# Side chains at the interface of a minibinder and a PilZ domain

Let's begin with an arginine. It sits on a loop of our target, a PilZ domain-containing protein from Pseudomonadota, and the starting binder meets it with a salt bridge, a backbone hydrogen bond and aromatic rings. Nearby lie an arginine-rich loop and a helix with a hydrophobic face. The binder is a 64-residue miniprotein with three helices. Every structure and binding effect here is computed rather than measured, and may be mistaken.

Here is the target: MSQIDPNETQTMFKPVHRDRRALPRVTLSCPGKVILPGGDVVNVMIYDLSRDGLQIRCGKKAAHAINPSGKAVKDGAAPLEIQVLFYVPLDSGKGRVKAKGKLMYFSLIAPDIVTLGLKFKSISSSGVEHLRSVVKSALEAL

And here is the starting binder: QSEEEIRAQIKTALIIAFAIISASGKGSSELEGIFERMEREAENGELTEKVLKKFLEELLKLLQ

A model of the two together, with the target as the first chain:
Amino acid sequence: MSQIDPNETQTMFKPVHRDRRALPRVTLSCPGKVILPGGDVVNVMIYDLSRDGLQIRCGKKAAHAINPSGKAVKDGAAPLEIQVLFYVPLDSGKGRVKAKGKLMYFSLIAPDIVTLGLKFKSISSSGVEHLRSVVKSALEAL
Amino acid sequence: QSEEEIRAQIKTALIIAFAIISASGKGSSELEGIFERMEREAENGELTEKVLKKFLEELLKLLQ
């Protein structure tokens, strides 16, 4: 005794509601750097940008250099300030953005990929001008 | 450019503008108010190019 054809599903719409309900994170997936205390730099990936922060990704060795304790605000730790450099596209080339953020989360997400979530504390004045240019160019293209 | 691509570009600009204002510490109540209105508009339907541009203009005024 068996039955039953599976129910067919007729409607093949793009899921409109997901895109409308929140600002999506902007995927960057671009090279960036973290500046350590003492001036040494660690290469990282700037993975995405949100309305109030960045997610960066790096290997375990780099992550340990950035955050030896392995703890973040999410884990009850005092805020660790992290300085980050990355570039944004401009009509004239690339604009360097230097930012400081508080480490909000820190976790291993794959065998050698650690994700670090930063909440912005400040952006350099030249970085702000480069980002304003990106915003204005997007508005003018419309 | 498709309409979807244009909206994605404006959304990118909006996120960047939000990030700048958030990093400055200015207008946090106003910033949250703008975000809440965007969420409400998104619940009523897809955010159109016109609606997104209006929100971007509001954020640009906060950047001034």

That arginine is target Arg51. The binder's first helix runs through the site, touching target residues from Leu23 and Leu49 to Leu131 and Leu142. Its second helix faces Arg51 and the loop around Arg21, while its third lies against target Val135 and Leu139. Each round is compared with the parent sequence, meaning the best design so far.

## Round 1: p.Lys11Arg

If you make p.Lys11Arg in this binder, predicted binding goes down. Lys11, on the first helix, has no steady partner on the target, and with arginine there the binder cannot be placed reliably. The charge is unchanged, and the contacts don't explain the loss. We keep lysine.

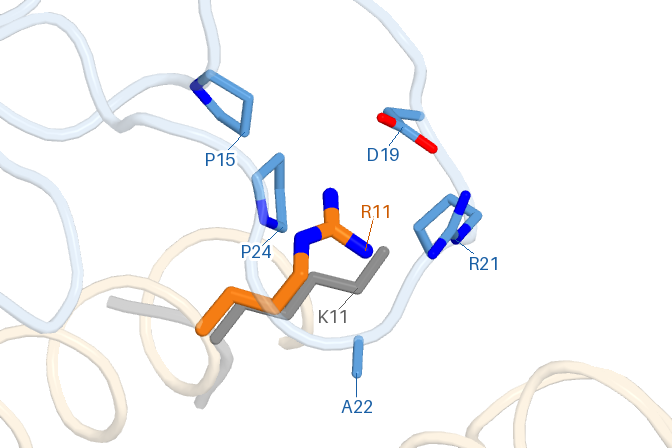
The p.Lys11Arg substitution, with the old side chain in gray, the new one in orange, and target residues including Asp19, Arg21 and Pro24 in blue. Only one of the repeated predictions is pictured each time, with dashes for its possible hydrogen bonds; the text follows the consensus of the predictions, so the two can differ.

## Round 2: p.Ile20Leu

Engineered into the parent sequence, p.Ile20Leu is predicted to loosen binding. Ile20, on the first helix, rests against target Val128 and Leu131. Leucine keeps Leu131 but trades Val128 for Val97 and Ile123, and the binder shifts, separating its Ile16 from target Val135. In these surroundings, moving the side chain's branch point seems to upset the helix's fit. The parent stands.

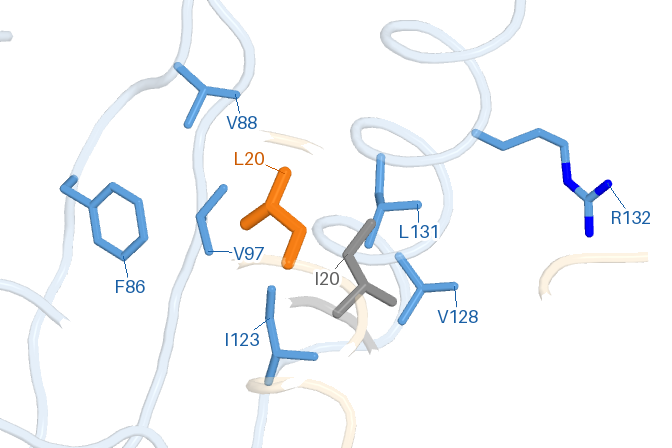
The p.Ile20Leu substitution among target Val97, Ile123, Val128 and Leu131.

## Round 3: p.Ile10Glu/p.Lys11Ile/p.Leu56Ala

The affinity of p.Ile10Glu/p.Lys11Ile/p.Leu56Ala is estimated to be lower than the parent's. On the first helix, Glu10 still touches target Leu142, and Ile11 finds Arg18 and Pro24. On the third, Ala56 keeps target Leu139 but loses Val135. A charge beside leucine or a shortened hydrophobic side chain could each be costly, but we can't separate the effects. None is kept.

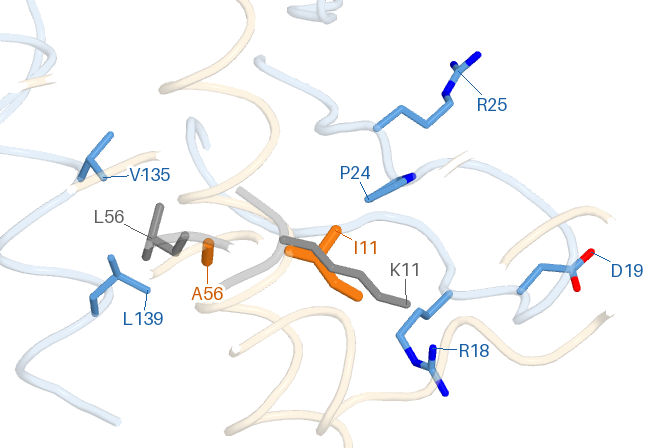
The p.Lys11Ile/p.Leu56Ala substitutions with target Arg18, Pro24, Val135 and Leu139.

## Round 4: p.Ala23Glu

For this binder, p.Ala23Glu is expected to hinder binding. Ala23, late in the first helix, nestles against target Phe120, Ser122 and Ile123. Glutamate leaves us without a dependable model of the complex, perhaps because a long, charged side chain cannot fit where a methyl group does. Alanine stays.

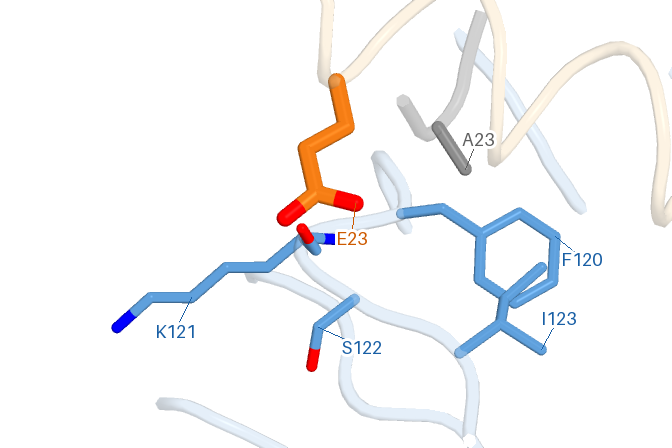
The p.Ala23Glu substitution beside target Phe120, Lys121, Ser122 and Ile123.

## Round 5: p.Ile16Leu

Make p.Ile16Leu, and computed binding drops. From the middle of the first helix, Ile16 touches target Leu131 and Val135. Leucine exchanges Val135 for Leu49. Binder Leu56 also leaves Val135, and Ala19 loses its backbone hydrogen bond to target Arg51. Isoleucine's shape probably suits the target helix better, and we retain it.

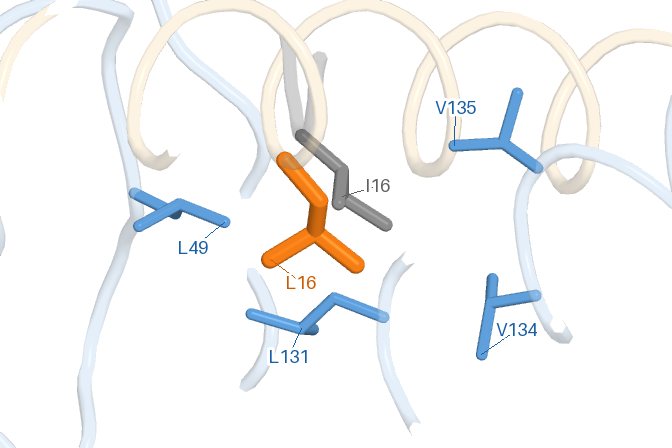
The p.Ile16Leu substitution with target Leu49, Leu131, Val134 and Val135.

## Round 6: p.Glu39Arg

Introduced into the parent sequence, p.Glu39Arg weakens modelled binding. Glu39, on the second helix, lies against target Ala22 and hydrogen bonds to its backbone. With arginine, the binder's position becomes uncertain. A plausible reading is that we have removed a hydrogen bond acceptor and brought positive charge to an arginine-rich loop. Glutamate remains.

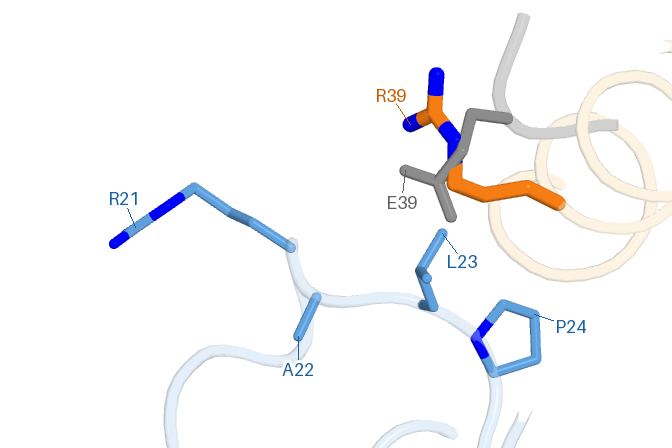
The p.Glu39Arg substitution near target Arg21, Ala22, Leu23 and Pro24.

## Round 7: p.Ala17Met

The p.Ala17Met variant's estimated affinity falls below the parent's. Ala17, on the first helix, touches target Val135, as do binder Ala13, Ile16, Leu56 and Leu60. Methionine yields no trustworthy arrangement of the two proteins, and may simply overfill this crowded spot. We stay with alanine.

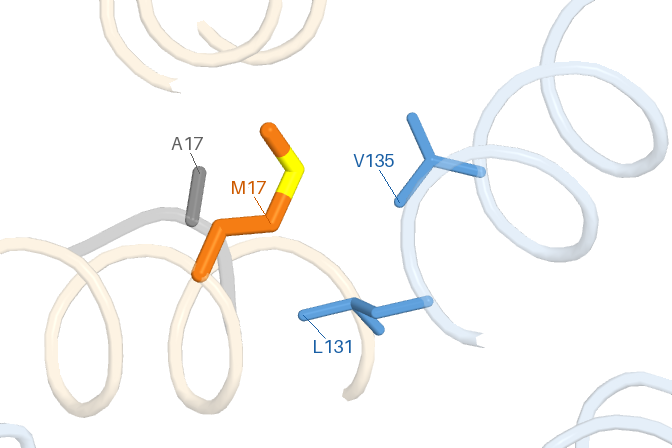
The p.Ala17Met substitution with target Leu131 and Val135.

## Round 8: p.Ile15Met/p.Met38Arg/p.Glu57Gln

Together, p.Ile15Met/p.Met38Arg/p.Glu57Gln are predicted to hinder binding. Ile15, on the first helix, sits among target Leu23, Val26, Leu49 and Ser50, whereas methionine reaches only Leu28 in a shifted complex. On the second helix, Arg38 gives up methionine's contact with target Leu23. On the third, Gln57 stays against Leu139. Lost hydrophobic contact with the target's loop is a likely cause, though no single substitution can be blamed. The parent is unchanged.

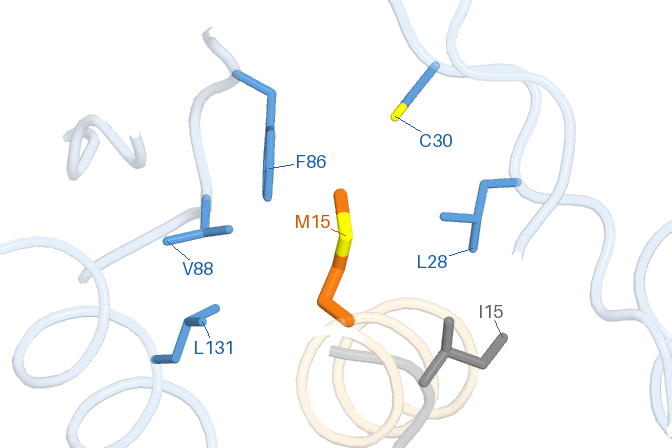
The p.Ile15Met substitution, with the old binder laid onto the new pose, near target Leu28, Cys30 and Phe86.

## Round 9: p.Ile6Phe

If you make p.Ile6Phe, binding is expected to go down. Ile6, early in the first helix, touches the target's terminal Leu142. With phenylalanine, no convincing binding mode emerges. The rigid ring may be too bulky where binder Ile10 and Lys53 also gather around that leucine. We keep isoleucine.

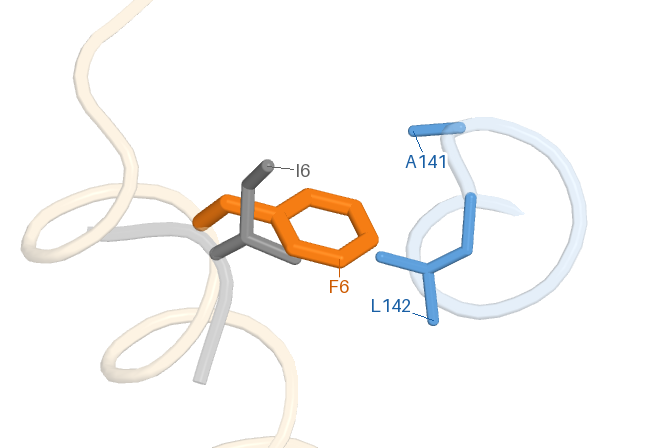
The p.Ile6Phe variant laid onto the earlier design's pose, beside target Ala141 and Leu142.

## Round 10: p.Leu59Ile

Engineered into the parent sequence, p.Leu59Ile tightens predicted binding. Notice that neither side chain at this third-helix position steadily touches the target. Elsewhere, binder Leu14 gains target Pro24, and binder Ile20 and Leu63 gain Arg132, while Leu56 and Leu60 leave Val135. The effect is presumably indirect, through how the binder's helices settle together. The backbone hydrogen bond from Ala19 to target Arg51 goes too, so it appears dispensable. This variant becomes the parent sequence.

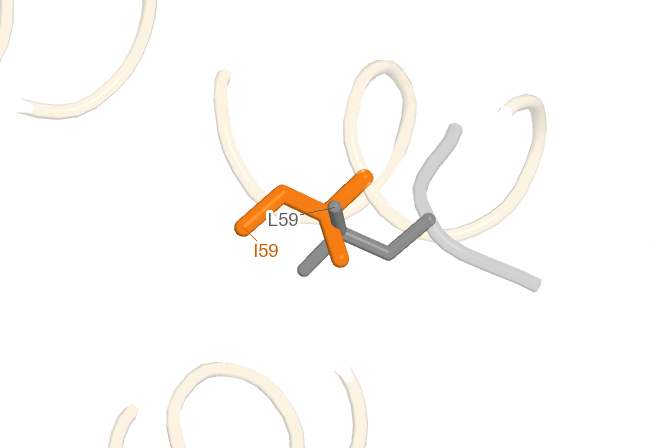
The p.Leu59Ile substitution, with no target residue close enough to be drawn.

## Round 11: p.Ile10Val

The p.Ile10Val variant's affinity is estimated to be far lower than the new parent's. Valine, like isoleucine, touches target Leu142. Further along the first helix, however, Leu14 loses target Pro24, Ile16 swaps Val135 for Leu49, and Ile20 loses Arg132. Removing one carbon may alter how the whole helix is seated, and new third-helix contacts with target Leu139 and Leu142 apparently don't compensate. Ile10 stays.

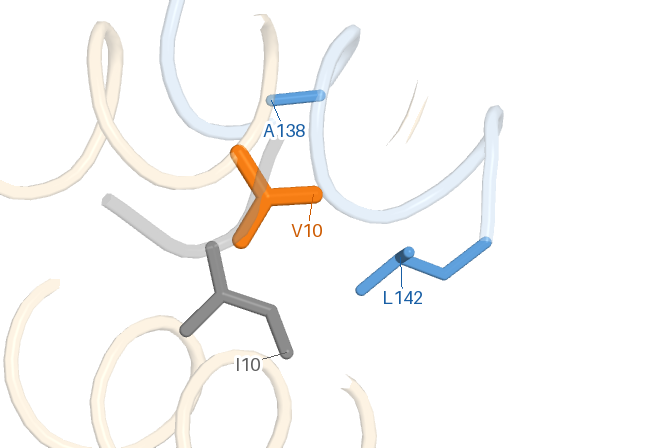
The p.Ile10Val substitution with target Ala138 and Leu142.

## Round 12: p.Ala8Ser/p.Ile20Leu/p.Phe35Tyr

For this binder, p.Ala8Ser/p.Ile20Leu/p.Phe35Tyr greatly hinders modelled binding. Position 8, on the first helix, has no stable target contact either way. Leu20 keeps target Leu131 but exchanges Arg132 for Ile123. On the second helix, Tyr35 keeps target Arg51 but exchanges Pro24 for Leu23. The binder shifts, and its Lys11, Leu14 and Ile15 also leave Pro24. That movement recalls round 2, although the tyrosine or serine could contribute. None is carried forward.

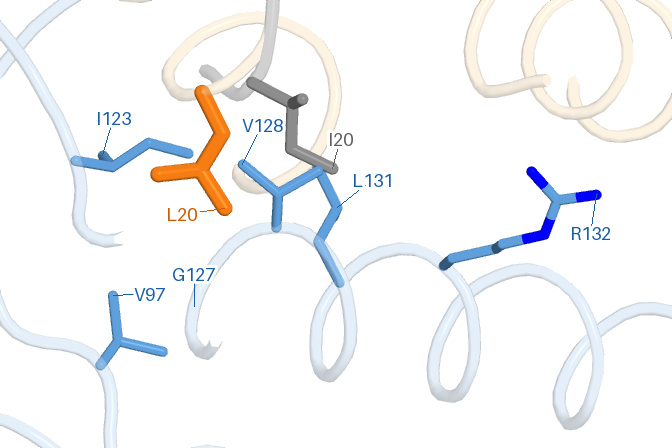
The p.Ile20Leu substitution with target Ile123, Val128, Leu131 and Arg132.

## Round 13: p.Ala23Glu

Make p.Ala23Glu in the parent that carries Ile59, and predicted binding falls steeply. Here Ala23 lies against target Ser122 and Ile123, and glutamate again leaves the complex poorly defined. Seeing this in two backgrounds strengthens the inference that the spot tolerates bulk or negative charge poorly. We keep alanine.

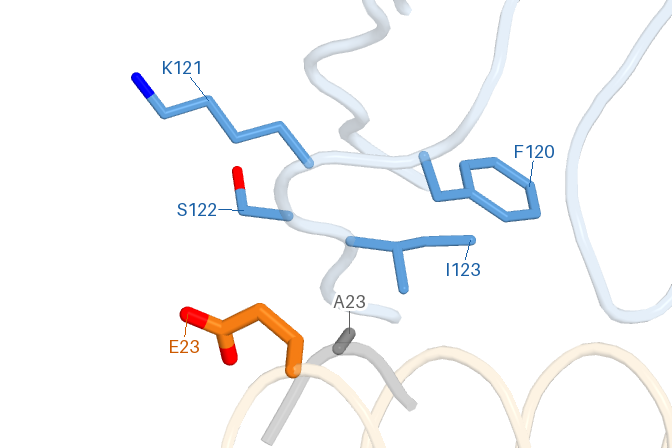
The p.Ala23Glu substitution alongside target Phe120 through Ile123.

## Round 14: p.Met38Arg/p.Glu43Phe/p.Leu60Ile

Built into the parent sequence, p.Met38Arg/p.Glu43Phe/p.Leu60Ile is computed to loosen binding sharply. In the parent, Met38 covers target Leu23 and Pro24, Glu43 meets Arg21 from the same helix, and Leu60 touches Leu139 from the third. The variant can't be positioned with any certainty. Adding positive charge and removing negative charge beside a basic loop looks unfavorable, but the branching change at 60 may matter too. The parent stands.

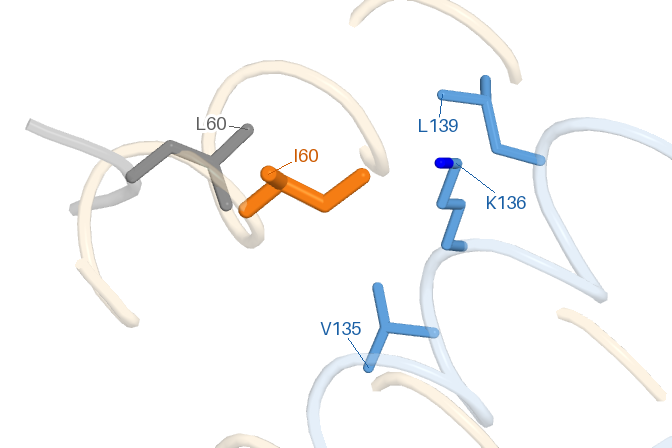
The p.Leu60Ile substitution with target Val135, Lys136 and Leu139.

## Round 15: p.Ile15Val/p.Ala19Ile/p.Ile20Leu

The affinity of p.Ile15Val/p.Ala19Ile/p.Ile20Leu is estimated to be higher than the parent's. All three sit on the first helix. Val15 keeps target Pro24, Val26, Leu49 and Ser50, and adds Arg25. Ile19 retains alanine's contact with target Phe120 and extends to Leu49. Leu20 holds target Leu131 and Arg132 and adds Val128.

Remember that in rounds 2 and 12, Leu20 turns toward target Ile123 and the binder shifts. Perhaps a smaller residue at 15 and a larger one at 19 let leucine settle against the target helix instead. The credit belongs to the set, and all three enter the parent sequence.

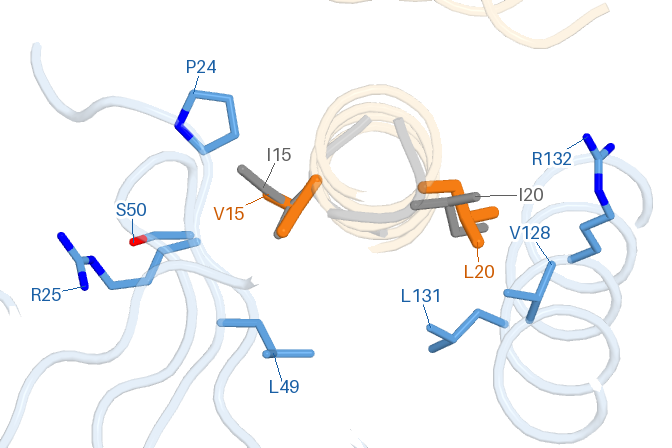
The p.Ile15Val/p.Ile20Leu substitutions with target Pro24, Arg25, Leu49, Val128, Leu131 and Arg132.

## Round 16: p.Lys11Arg/p.Arg37Glu/p.Glu43Asn

For this binder, p.Lys11Arg/p.Arg37Glu/p.Glu43Asn is predicted to hinder binding severely. The binder adopts a different pose, with Arg11 on target Val26 where lysine touches Pro24. On the second helix, position 37 has no lasting target contact before or after, and Asn43 rests against Arg21, which glutamate only grazes. Arg11 is a suspect, given round 1, but these contacts don't explain so large a change. We keep the parent.

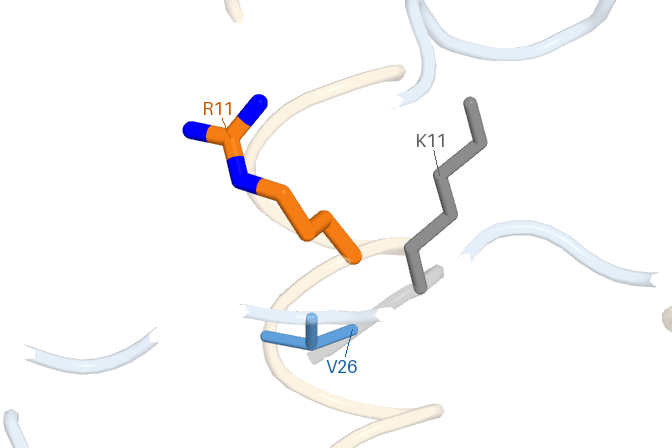
The p.Lys11Arg substitution, with the old binder laid onto the new pose, near target Val26.

## The resulting design: p.Ile15Val/p.Ala19Ile/p.Ile20Leu/p.Leu59Ile

The best design overall comes from round 15. Its predicted binding is far better than the starting binder's, and its interface is modelled with confidence.

Here is its sequence: QSEEEIRAQIKTALVIAFILISASGKGSSELEGIFERMEREAENGELTEKVLKKFLEEILKLLQ

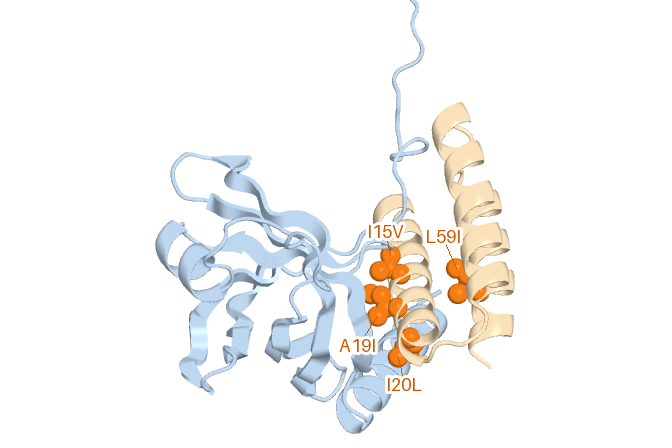
The whole final complex, with the target in pale blue, the binder in pale orange, and side chains that differ from the start as orange spheres.

## What this target wants from a binder

The predictions favor a first helix with a closely fitted hydrophobic face. Binder Ile10 meets target Leu142, and Ile16 meets Leu131 and Val135. Val15, Ile19 and Leu20 are favored as a group, spanning target Pro24, Leu49, Phe120 and the helix around Leu131. Positions 17 and 23 do better as alanine than with the larger residues tried.

Around that core, the favored design sets aromatic Phe18 and Phe35 against target Arg51, the arginine we began with. Binder Met38, Ala42 and Leu47 offer nonpolar surfaces to the arginine-rich loop, and Leu47 adds a backbone hydrogen bond with target Arg20. On the third helix, Leu60 and Leu63 meet target Leu139 and Arg132, and isoleucine is preferred at 59 without touching the target.

The predictions disfavor arginine at binder positions 11 and 39, and possibly at 38, where it appears only in combinations. They also disfavor phenylalanine at 6, methionine at 17 and glutamate at 23. Even valine at 10, leucine at 16, or leucine at 20 without its companion substitutions lowers predicted binding. On this surface, the models favor hydrophobic side chains whose size and branching suit both the target and their own neighbors.